The target is a DUF6894 family protein from Phenylobacterium sp.

Target sequence: MPKFYFHTQDGHVTHDEDGTILPNLASARREAVRISCQMLRMREDEFWLTRSWQMTVTDEVGLVLFPIDVAAHLSPAVAGTLP

Starting nanobody, numbered sequentially along the chain: QVQLVESGGGLVQAGGSLRLSCAASGRGAGNYPIGWFRQAQGKEREFVATINWLDGSTYYTNSVKGRFTISRDDATNTVYLQMNSLKPEDTAIYYCAAAGVYYPRRPMRESNAAYWGQGTQVTVSS

Here is the predicted structure of the unmutated complex.
């Protein structure tokens, strides 16, 4: 079965060194969403420092299969007043 | 800002049981998956077990499967490691760790831990 790697970035890149064996790409998409939700929950405060979080899913040879991008956008009323 | 405090270590005869506790406190403590590691004298620290808050899944290193059970109490943000059928080779300092990066159904890497406890000694006599 294929192996997928779930790399993440939120100002700091974290490489997935071990990967997960999953039966197909549909399973990898579901796993990517589950990991993303858990990691964003763990990083509630850190997310707001850059307002951006990314996952890049690759195969065993490093071919990028798909990204997941999460971003928050401030309204003009609050821009420049947050850290 | 997450603090982890282990307790429950001690001396026990081979075949006996101990229950370790890892109490997590501080802002966001309930959001972190918790794992257990151990380090025997003169050896590298090794992974023992993890528990995932979201789906309740657990993962164990092979040498402890069937003997150790990891569990948690959401009300107190405390994770337990029930260690049964203890062997002399289980003698080590046991550490709990909060994951900064977590992948389900895999051992936690030491390098992916964000917070560590101070450790608790477990000694199994023959």
């Amino acid at each position: 079965m294929p192996k997928f790697y779930f790399h993440t970035q939120d100002g700091h890149v974290t490489h997935d060194e071990d990967g997960t064996i999953l039966p197909n790409l549909a399973s990898a998409r579901r796993e990517a969403v589950r990991i993303s939700c858990q990691m964003l929950r763990m990083r509630e405060d850190e997310f707001w420092l850059t307002r951006s979080w990314q996952m890049t899913v690759t195969d065993e040879v490093g071919l990028v299969l798909f990204p997941i991008d999460v971003a928050a956008h401030l309204s003009p009323a609050v821009a420049g007043t947050l850290p | 800002q997450v603090q982890l405090v282990e307790s429950g270590g001690g001396l026990v005869q081979a075949g006996g049981s101990l229950r370790l506790s890892c109490a997590a406190s501080g802002r966001g403590a309930g959001n972190y998956p918790i794992g257990w590691f151990r380090q025997a004298q003169g050896k590298e620290r090794e992974f023992v077990a993890t528990i995932n808050w979201l789906d309740g899944s657990t993962y164990y290193t092979n040498s402890v499967k069937g003997r150790f059970t990891i569990s948690r109490d959401d009300a107190t943000n405390t994770v337990y490691l029930q260690m049964n059928s203890l062997k002399p080779e289980d003698t080590a300092i046991y550490y709990c760790a909060a994951a900064g990066v977590y992948y389900p159904r895999r051992p936690m890497r030491e390098s992916n831990a964000a917070y560590w406890g101070q450790g608790t000694q477990v000694t199994v006599s023959s």

Every structure and binding effect described here is a computational prediction, and none has been measured.

The first step is p.Arg109Asp in the nanobody's CDR3, and it ranks far worse than the starting design. Arg109 forms salt bridges with target Glu17 and Asp18 and rests against Asp18. With aspartate there, the nanobody cannot be placed reliably, probably because a negative charge now faces an acidic loop. The starting design remains the current lead.

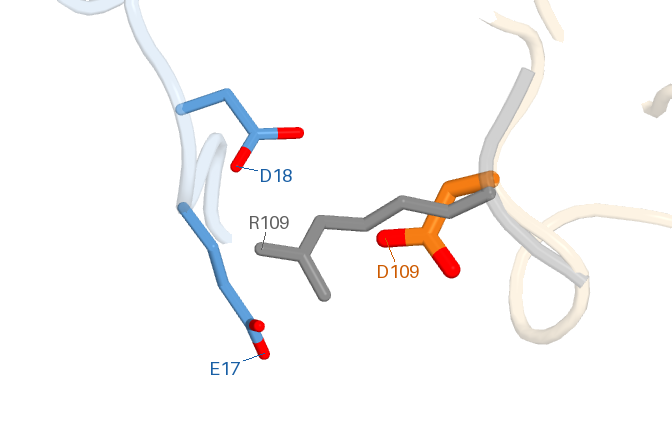
The p.Arg109Asp variant is laid onto the earlier pose, with the old side chain in gray, the new one in orange and target Glu17 and Asp18 in blue. Throughout, dashed lines are the polar contacts of just the one model drawn; a bond that most other predictions lack is treated as absent in the text.

With p.Arg106Asp, also in CDR3, predicted affinity decreases sharply. Arg106 pairs with target Asp16, lies against Gly19, and hydrogen bonds to Thr20 and the Gly19 backbone. The mutant has no dependable pose. Aspartate has neither the reach nor the hydrogen bond donors of arginine, and Asp16 would likely repel it.

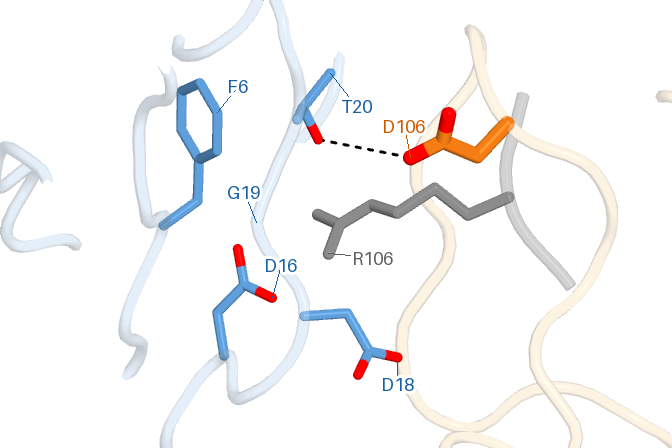
Mutation p.Arg106Asp is shown with target Phe6, Asp16, Asp18, Gly19 and Thr20.

Next is p.Pro104Leu, which is expected to hurt a great deal. This CDR3 proline sits against Ile35 on the target helix. Leucine is also hydrophobic, yet the binding mode becomes uncertain, so the ring's compact shape or its restraint on the loop backbone may be what matters.

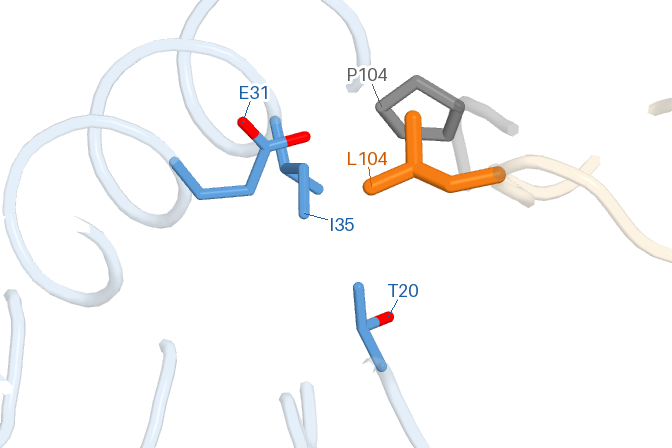
Target Thr20, Glu31 and Ile35 are drawn around p.Pro104Leu.

In CDR2, p.Trp53Ser ranks better than the starting design. The tryptophan has no consistent contact with the target, whereas serine hydrogen bonds to target Gln38. Other binder residues gain too: Asn31 bonds through its backbone to target Gln38 and also to the backbone of target Arg41, and Leu54 now leans on that arginine. Removing the bulky ring plausibly lets CDR1 and CDR2 settle against the helix. This variant becomes the current lead.

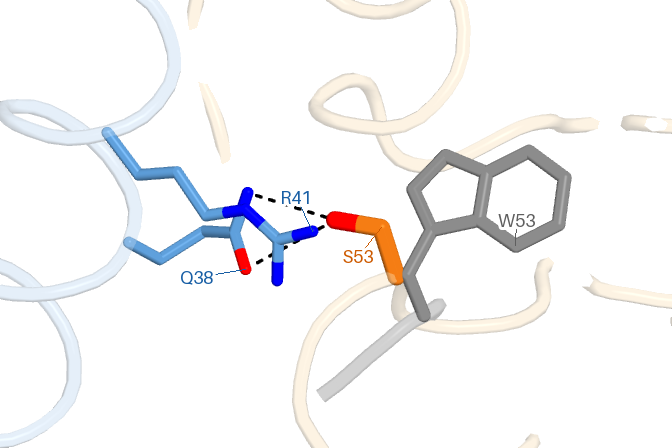
Mutation p.Trp53Ser appears beside target Gln38 and Arg41.

On that background, p.Tyr103Phe is far inferior by the score. Tyr103 in CDR3 hydrogen bonds to the backbone of target Phe6, a strand residue, while lying against target Asp16 and Ile35. Phenylalanine lacks only the hydroxyl, yet no trustworthy pose emerges, which suggests that the hydrogen bond helps to anchor the loop.

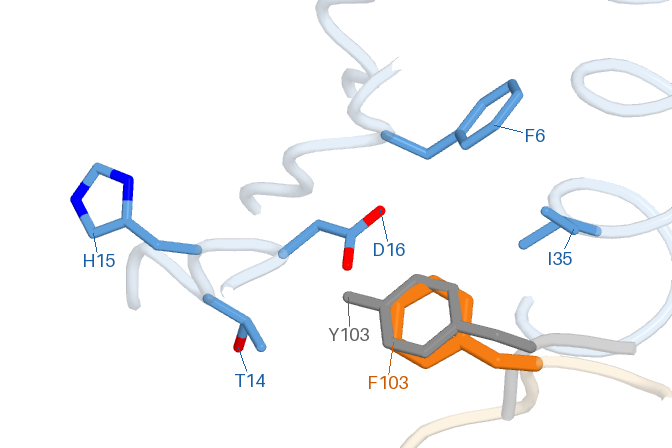
The view of p.Tyr103Phe includes target Phe6, Thr14, His15, Asp16 and Ile35.

Combining p.Asp55Trp with p.Arg106Lys makes the modelled interface deteriorate severely, leaving no well-defined complex. The first mutation removes the CDR2 carboxylate that pairs with target Arg34. The second keeps a positive charge for target Asp16 but gives up the guanidinium group that also bonds to Gly19 and Thr20. Either loss could be responsible.

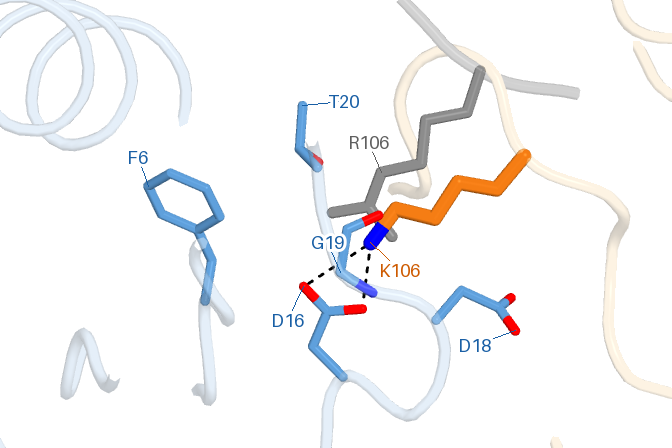
Mutation p.Arg106Lys is drawn with target Phe6, Asp16, Asp18, Gly19 and Thr20.

The CDR3 pair p.Tyr102Asp and p.Arg105Gly ranks far below the current lead. Tyr102 rests on target Gln38, and Arg105 forms a salt bridge with target Glu31, although it also lies near the like charge of target Arg34. The double mutant cannot be positioned with confidence. Any relief of that repulsion is apparently outweighed by the cost of one or both substitutions.

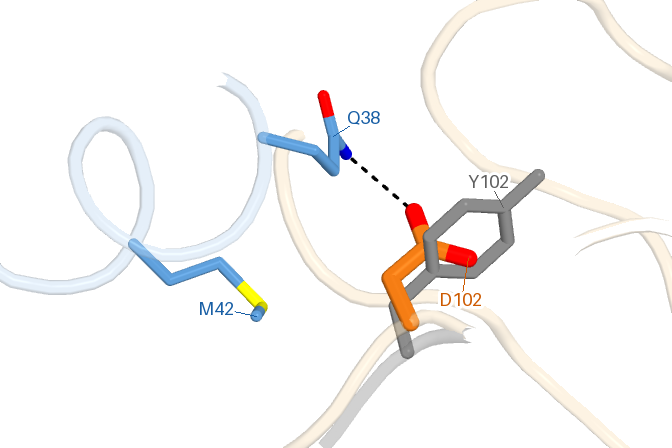
Target Gln38 and Met42 accompany p.Tyr102Asp in this close-up.

When p.Tyr103Arg and p.Arg106Gln are made together, predicted affinity decreases steeply. The ring that sits between target Asp16 and Ile35 becomes a flexible cation, while binder position 106 loses the charge that pairs with Asp16. There is no reliable pose to inspect, so the two effects cannot be separated, but a nearby arginine evidently does not make up for them.

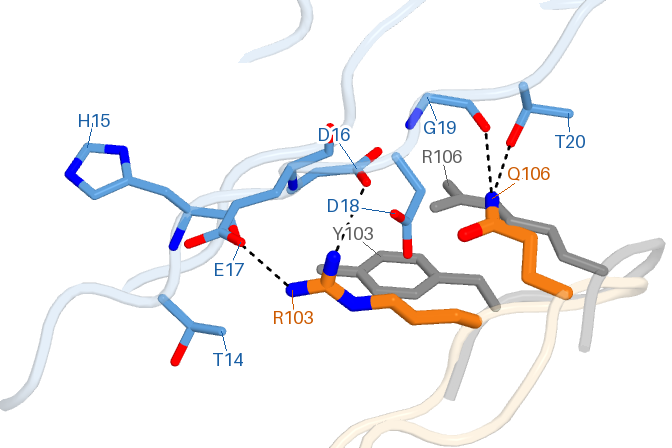
Mutations p.Tyr103Arg and p.Arg106Gln are shown along the target stretch from Thr14 to Thr20.

Back in CDR2, p.Asn52Arg is expected to hurt badly. Asn52 only grazes target Gln38, and the mutant's placement is unresolved, so the contacts do not explain the size of the drop. A long cation might crowd the interface or be repelled by target Arg34.

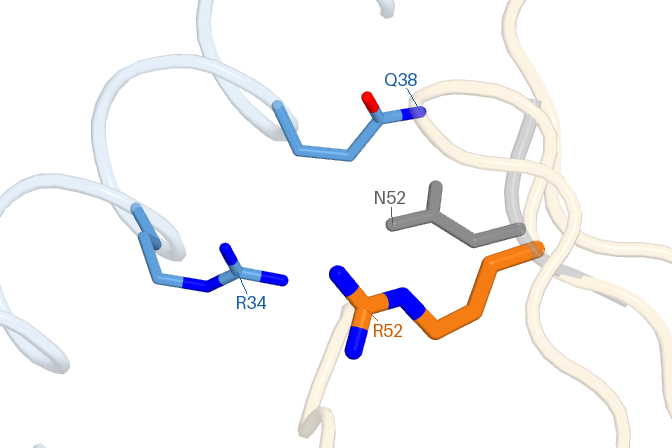
Mutation p.Asn52Arg is seen with target Arg34 and Gln38.

The next step joins p.Leu54Ser in CDR2 with p.Ala99Ser in CDR3, and the modelled interface improves. Leu54 lies against target Gln38 and Arg41, whereas Ser54 just brushes Gln38. Binder residue 99 has only marginal contact with target Met42, before and after. Elsewhere, binder Tyr102 gains packing against target Ile35, while binder Pro33 and Val101 lose theirs against target Gln38 and Thr14, respectively. A small polar residue may suit the polar surface facing position 54, but the contacts give no clear explanation, and neither mutation is tested alone. Both join Ser53 in the current lead.

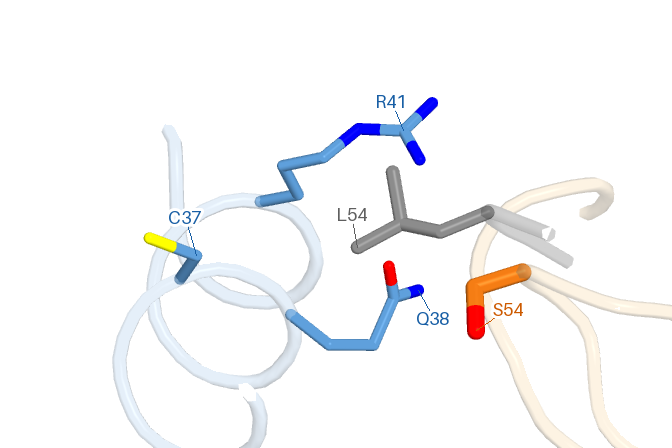
The close-up of p.Leu54Ser includes target Cys37, Gln38 and Arg41.

Against this new lead, p.Tyr102Lys ranks far worse. The tyrosine now covers target Ile35 and Gln38, and the lysine variant yields no convincing complex. Lysine offers no flat ring for packing, and its charge is probably unwelcome beside the hydrophobic Ile35.

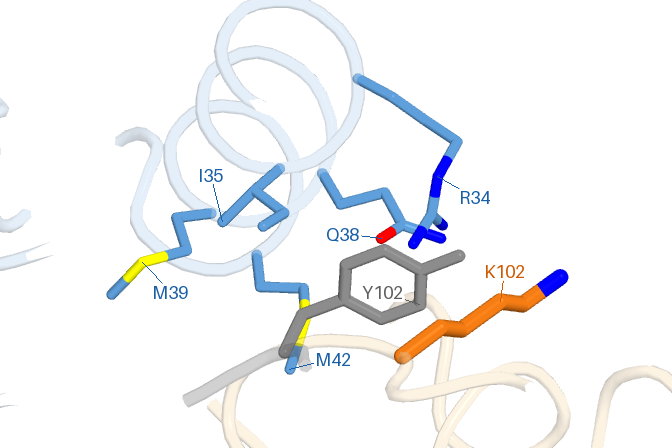
Mutation p.Tyr102Lys is shown with target Arg34, Ile35, Gln38, Met39 and Met42.

A variant carrying p.Tyr32Gln and p.Tyr103Glu is greatly inferior by the score. In the current lead, Tyr32 of CDR1 lies against target Met42 and hydrogen bonds to its backbone, much as Tyr103 combines packing with a bond to the target Phe6 backbone. With both rings gone, the pose is uncertain. Glutamate could also be repelled by target Asp16, though each mutation's share is unknown.

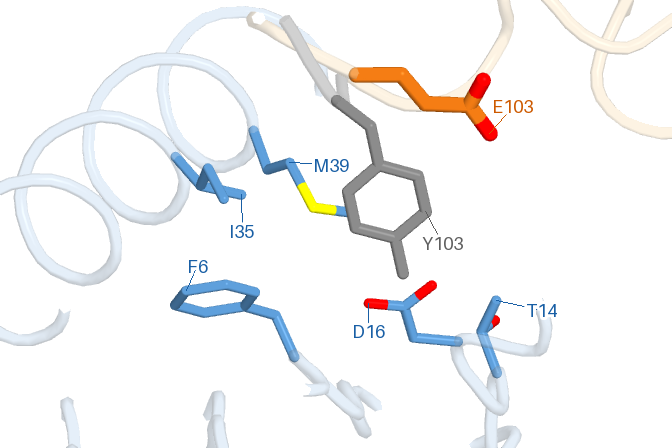
Target Phe6, Thr14, Asp16, Ile35 and Met39 are drawn around p.Tyr103Glu.

Predicted affinity decreases heavily with p.Tyr102Arg plus p.Arg109Thr, and again no pose can be trusted. One mutation puts a charge where a ring meets target Ile35 and Gln38, and the other removes the partner of target Glu17 and Asp18. The binder's net charge is unchanged, which suggests that the placement of each side chain matters more than the total.

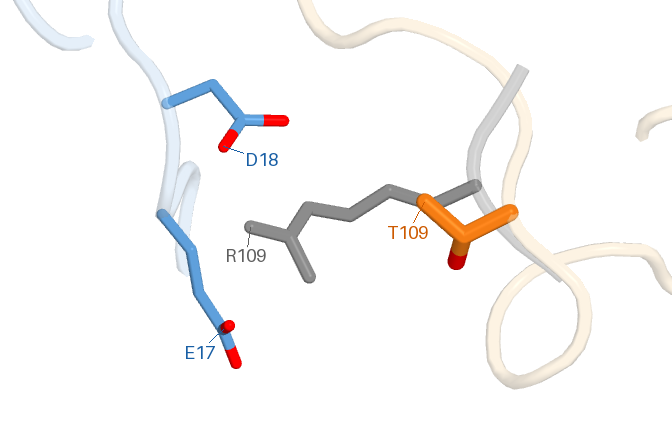
The variant containing p.Arg109Thr is laid onto the earlier pose beside target Glu17 and Asp18.

On its own, p.Tyr102Glu ranks far worse than the current lead. Glutamate keeps contact with target Gln38 and adds a hydrogen bond to it, but no longer covers Ile35. Binder Ser53 loses its own bond to Gln38, and binder Pro33 comes off target Met42. New packing by binder Ser54, Pro104 and Arg106, against target Gln38, Glu31 and Asp18 respectively, does not compensate. Since lysine also fares badly, position 102 appears to prefer an uncharged ring to either charge.

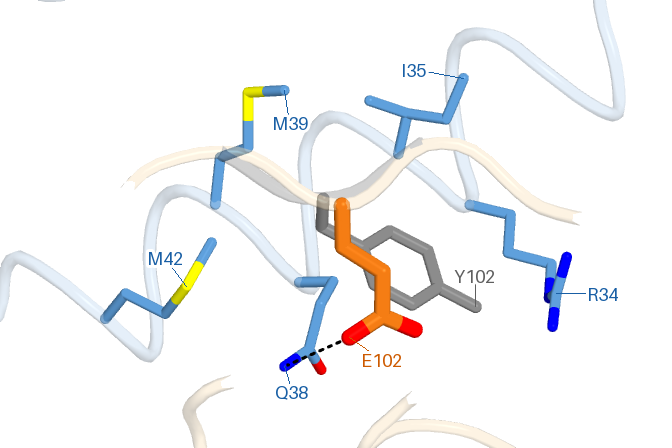
Mutation p.Tyr102Glu appears with target Arg34, Ile35, Gln38, Met39 and Met42.

Together, p.Ser54Phe and p.Arg105Gly are expected to hurt. Phenylalanine restores packing against target Gln38 and Arg41, but the hydrogen bonds to Gln38 from binder Ser53 and the Asn31 backbone disappear. Gly105 makes no lasting contact, so the salt bridge to target Glu31 goes too. Bulk at position 54 may disturb the polar network, although the lost ion pair could equally account for the result.

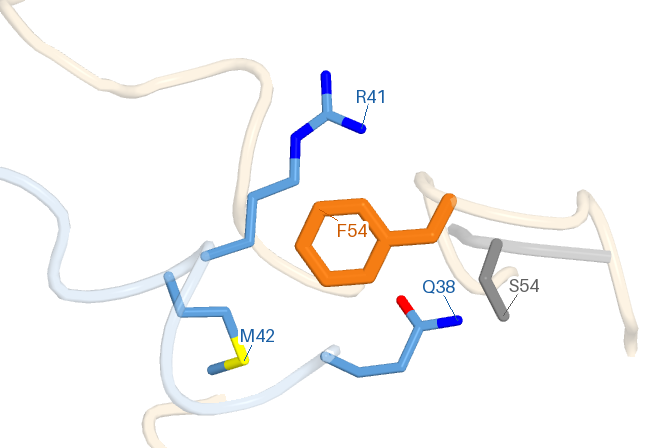
The view of p.Ser54Phe includes target Gln38, Arg41 and Met42.

With p.Tyr103Trp, the modelled interface deteriorates. Tryptophan still hydrogen bonds to the target Phe6 backbone and still meets Asp16 and Ile35, and it spreads onto target Thr14, His15 and Met39 as well. However, binder Arg109 loses its packing against target Asp18. The larger ring may shift CDR3 slightly, and its wider footprint brings no predicted benefit.

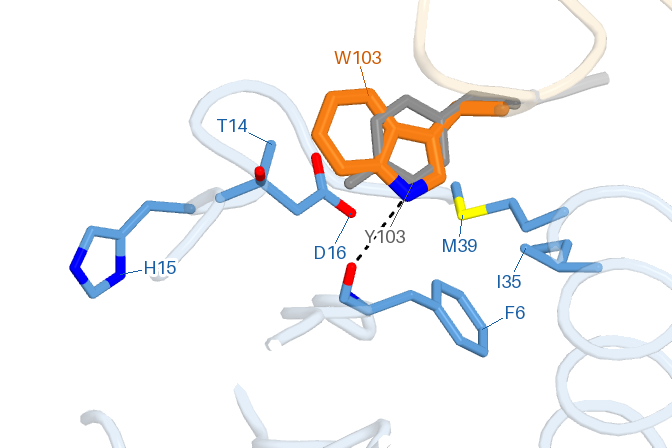
Mutation p.Tyr103Trp is shown among target Phe6, Thr14, His15, Asp16, Ile35 and Met39.

Mutation p.Tyr103Phe returns, now on the lead that includes Ser54 and Ser99, and it ranks worse. The drop is milder than before, and this time there is a pose to examine. Phenylalanine stays against target Asp16 but loses both the bond to the Phe6 backbone and the contact with Ile35. This supports the idea that the hydroxyl also holds the ring in position.

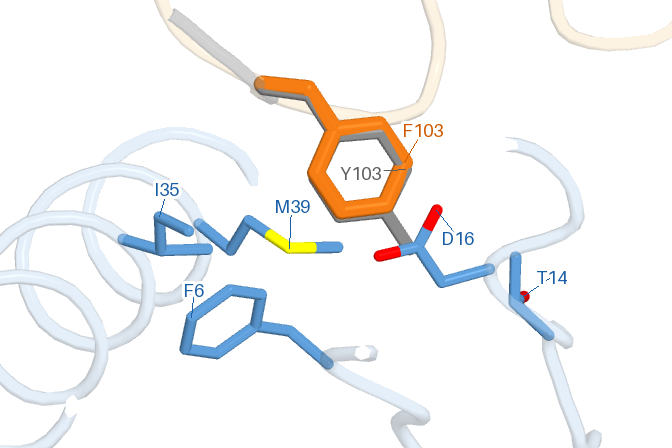
Target Phe6, Thr14, Asp16, Ile35 and Met39 frame p.Tyr103Phe.

For p.Gly100Ile in CDR3, predicted affinity decreases. The glycine backbone hydrogen bonds to target Arg43, whereas isoleucine loses that bond and only skims target Met39 and Met42. A branched side chain probably disfavors the backbone shape or close approach that the bond requires.

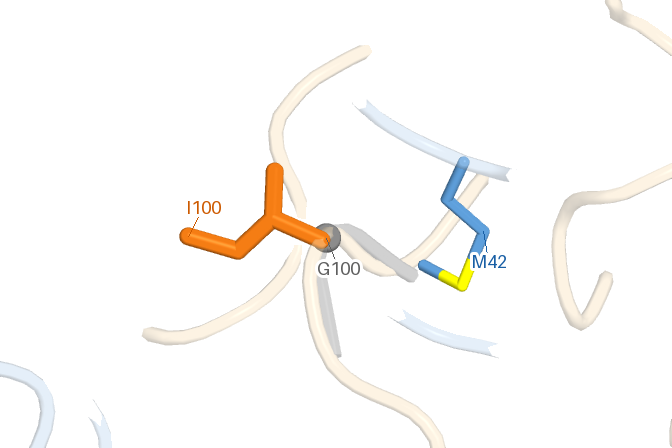
Mutation p.Gly100Ile is drawn next to target Met42.

The combination of p.Val101Ile and p.Tyr102Phe is inferior by the score. Ile101 keeps valine's contact with target Met39 and also reaches Thr14, Phe102 covers target Ile35 and Gln38 as tyrosine does, and binder Pro104 gains contact with target Glu31. These contacts do not explain the decline, which could come from the extra bulk, the missing hydroxyl or both.

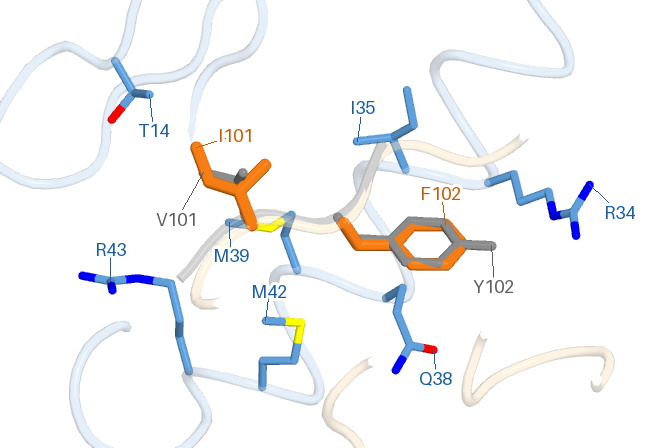
Mutations p.Val101Ile and p.Tyr102Phe are shown with target Thr14, Arg34, Ile35, Gln38, Met39, Met42 and Arg43.

The best design overall carries p.Trp53Ser, p.Leu54Ser and p.Ala99Ser. It ranks far better than the starting nanobody, and its interface is predicted with moderate confidence.

Final sequence: QVQLVESGGGLVQAGGSLRLSCAASGRGAGNYPIGWFRQAQGKEREFVATINSSDGSTYYTNSVKGRFTISRDDATNTVYLQMNSLKPEDTAIYYCAASGVYYPRRPMRESNAAYWGQGTQVTVSS

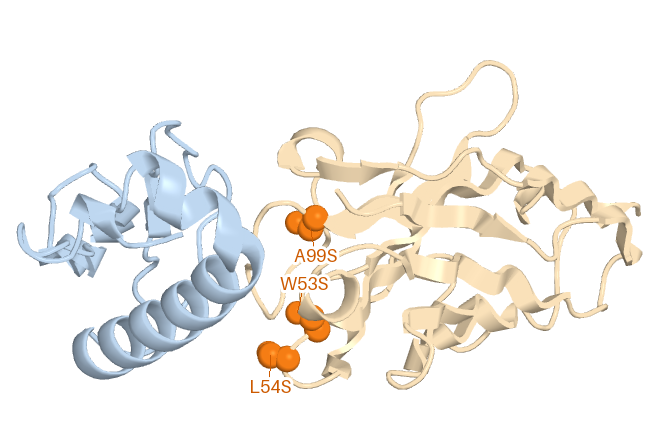
The whole final complex has the target in pale blue, the binder in pale orange and the side chains that differ from the start as orange spheres.

Against this target, the predictions favor a CDR3 that presents arginines at positions 106 and 109 to the acidic loop of target Asp16, Glu17 and Asp18. They favor tyrosine at binder position 103, where it reaches the target Phe6 backbone and outranks both phenylalanine and tryptophan. Along the target helix, the preferred binder residues are Pro104 and Tyr102 against Ile35, Val101 against Met39, and Gly100 with its backbone bonded to Arg43. The best model also retains salt bridges from binder Arg105, Asp55 and Arg27 to target Glu31, Arg34 and Asp45, respectively, and gathers binder Asn31, Tyr32 and Pro33 around target Met42, although none of these positions is tested alone.

In CDR2, the predictions favor small polar side chains near target Gln38, most clearly serine at 53, while serine at 54 is supported only together with Ser99 in CDR3. They argue against acidic residues facing the acidic loop, a charge of either sign at binder position 102, arginine at 52, and larger hydrophobic residues in place of Gly100 or Pro104. Added packing alone is not expected to help, especially when it costs an existing hydrogen bond or salt bridge.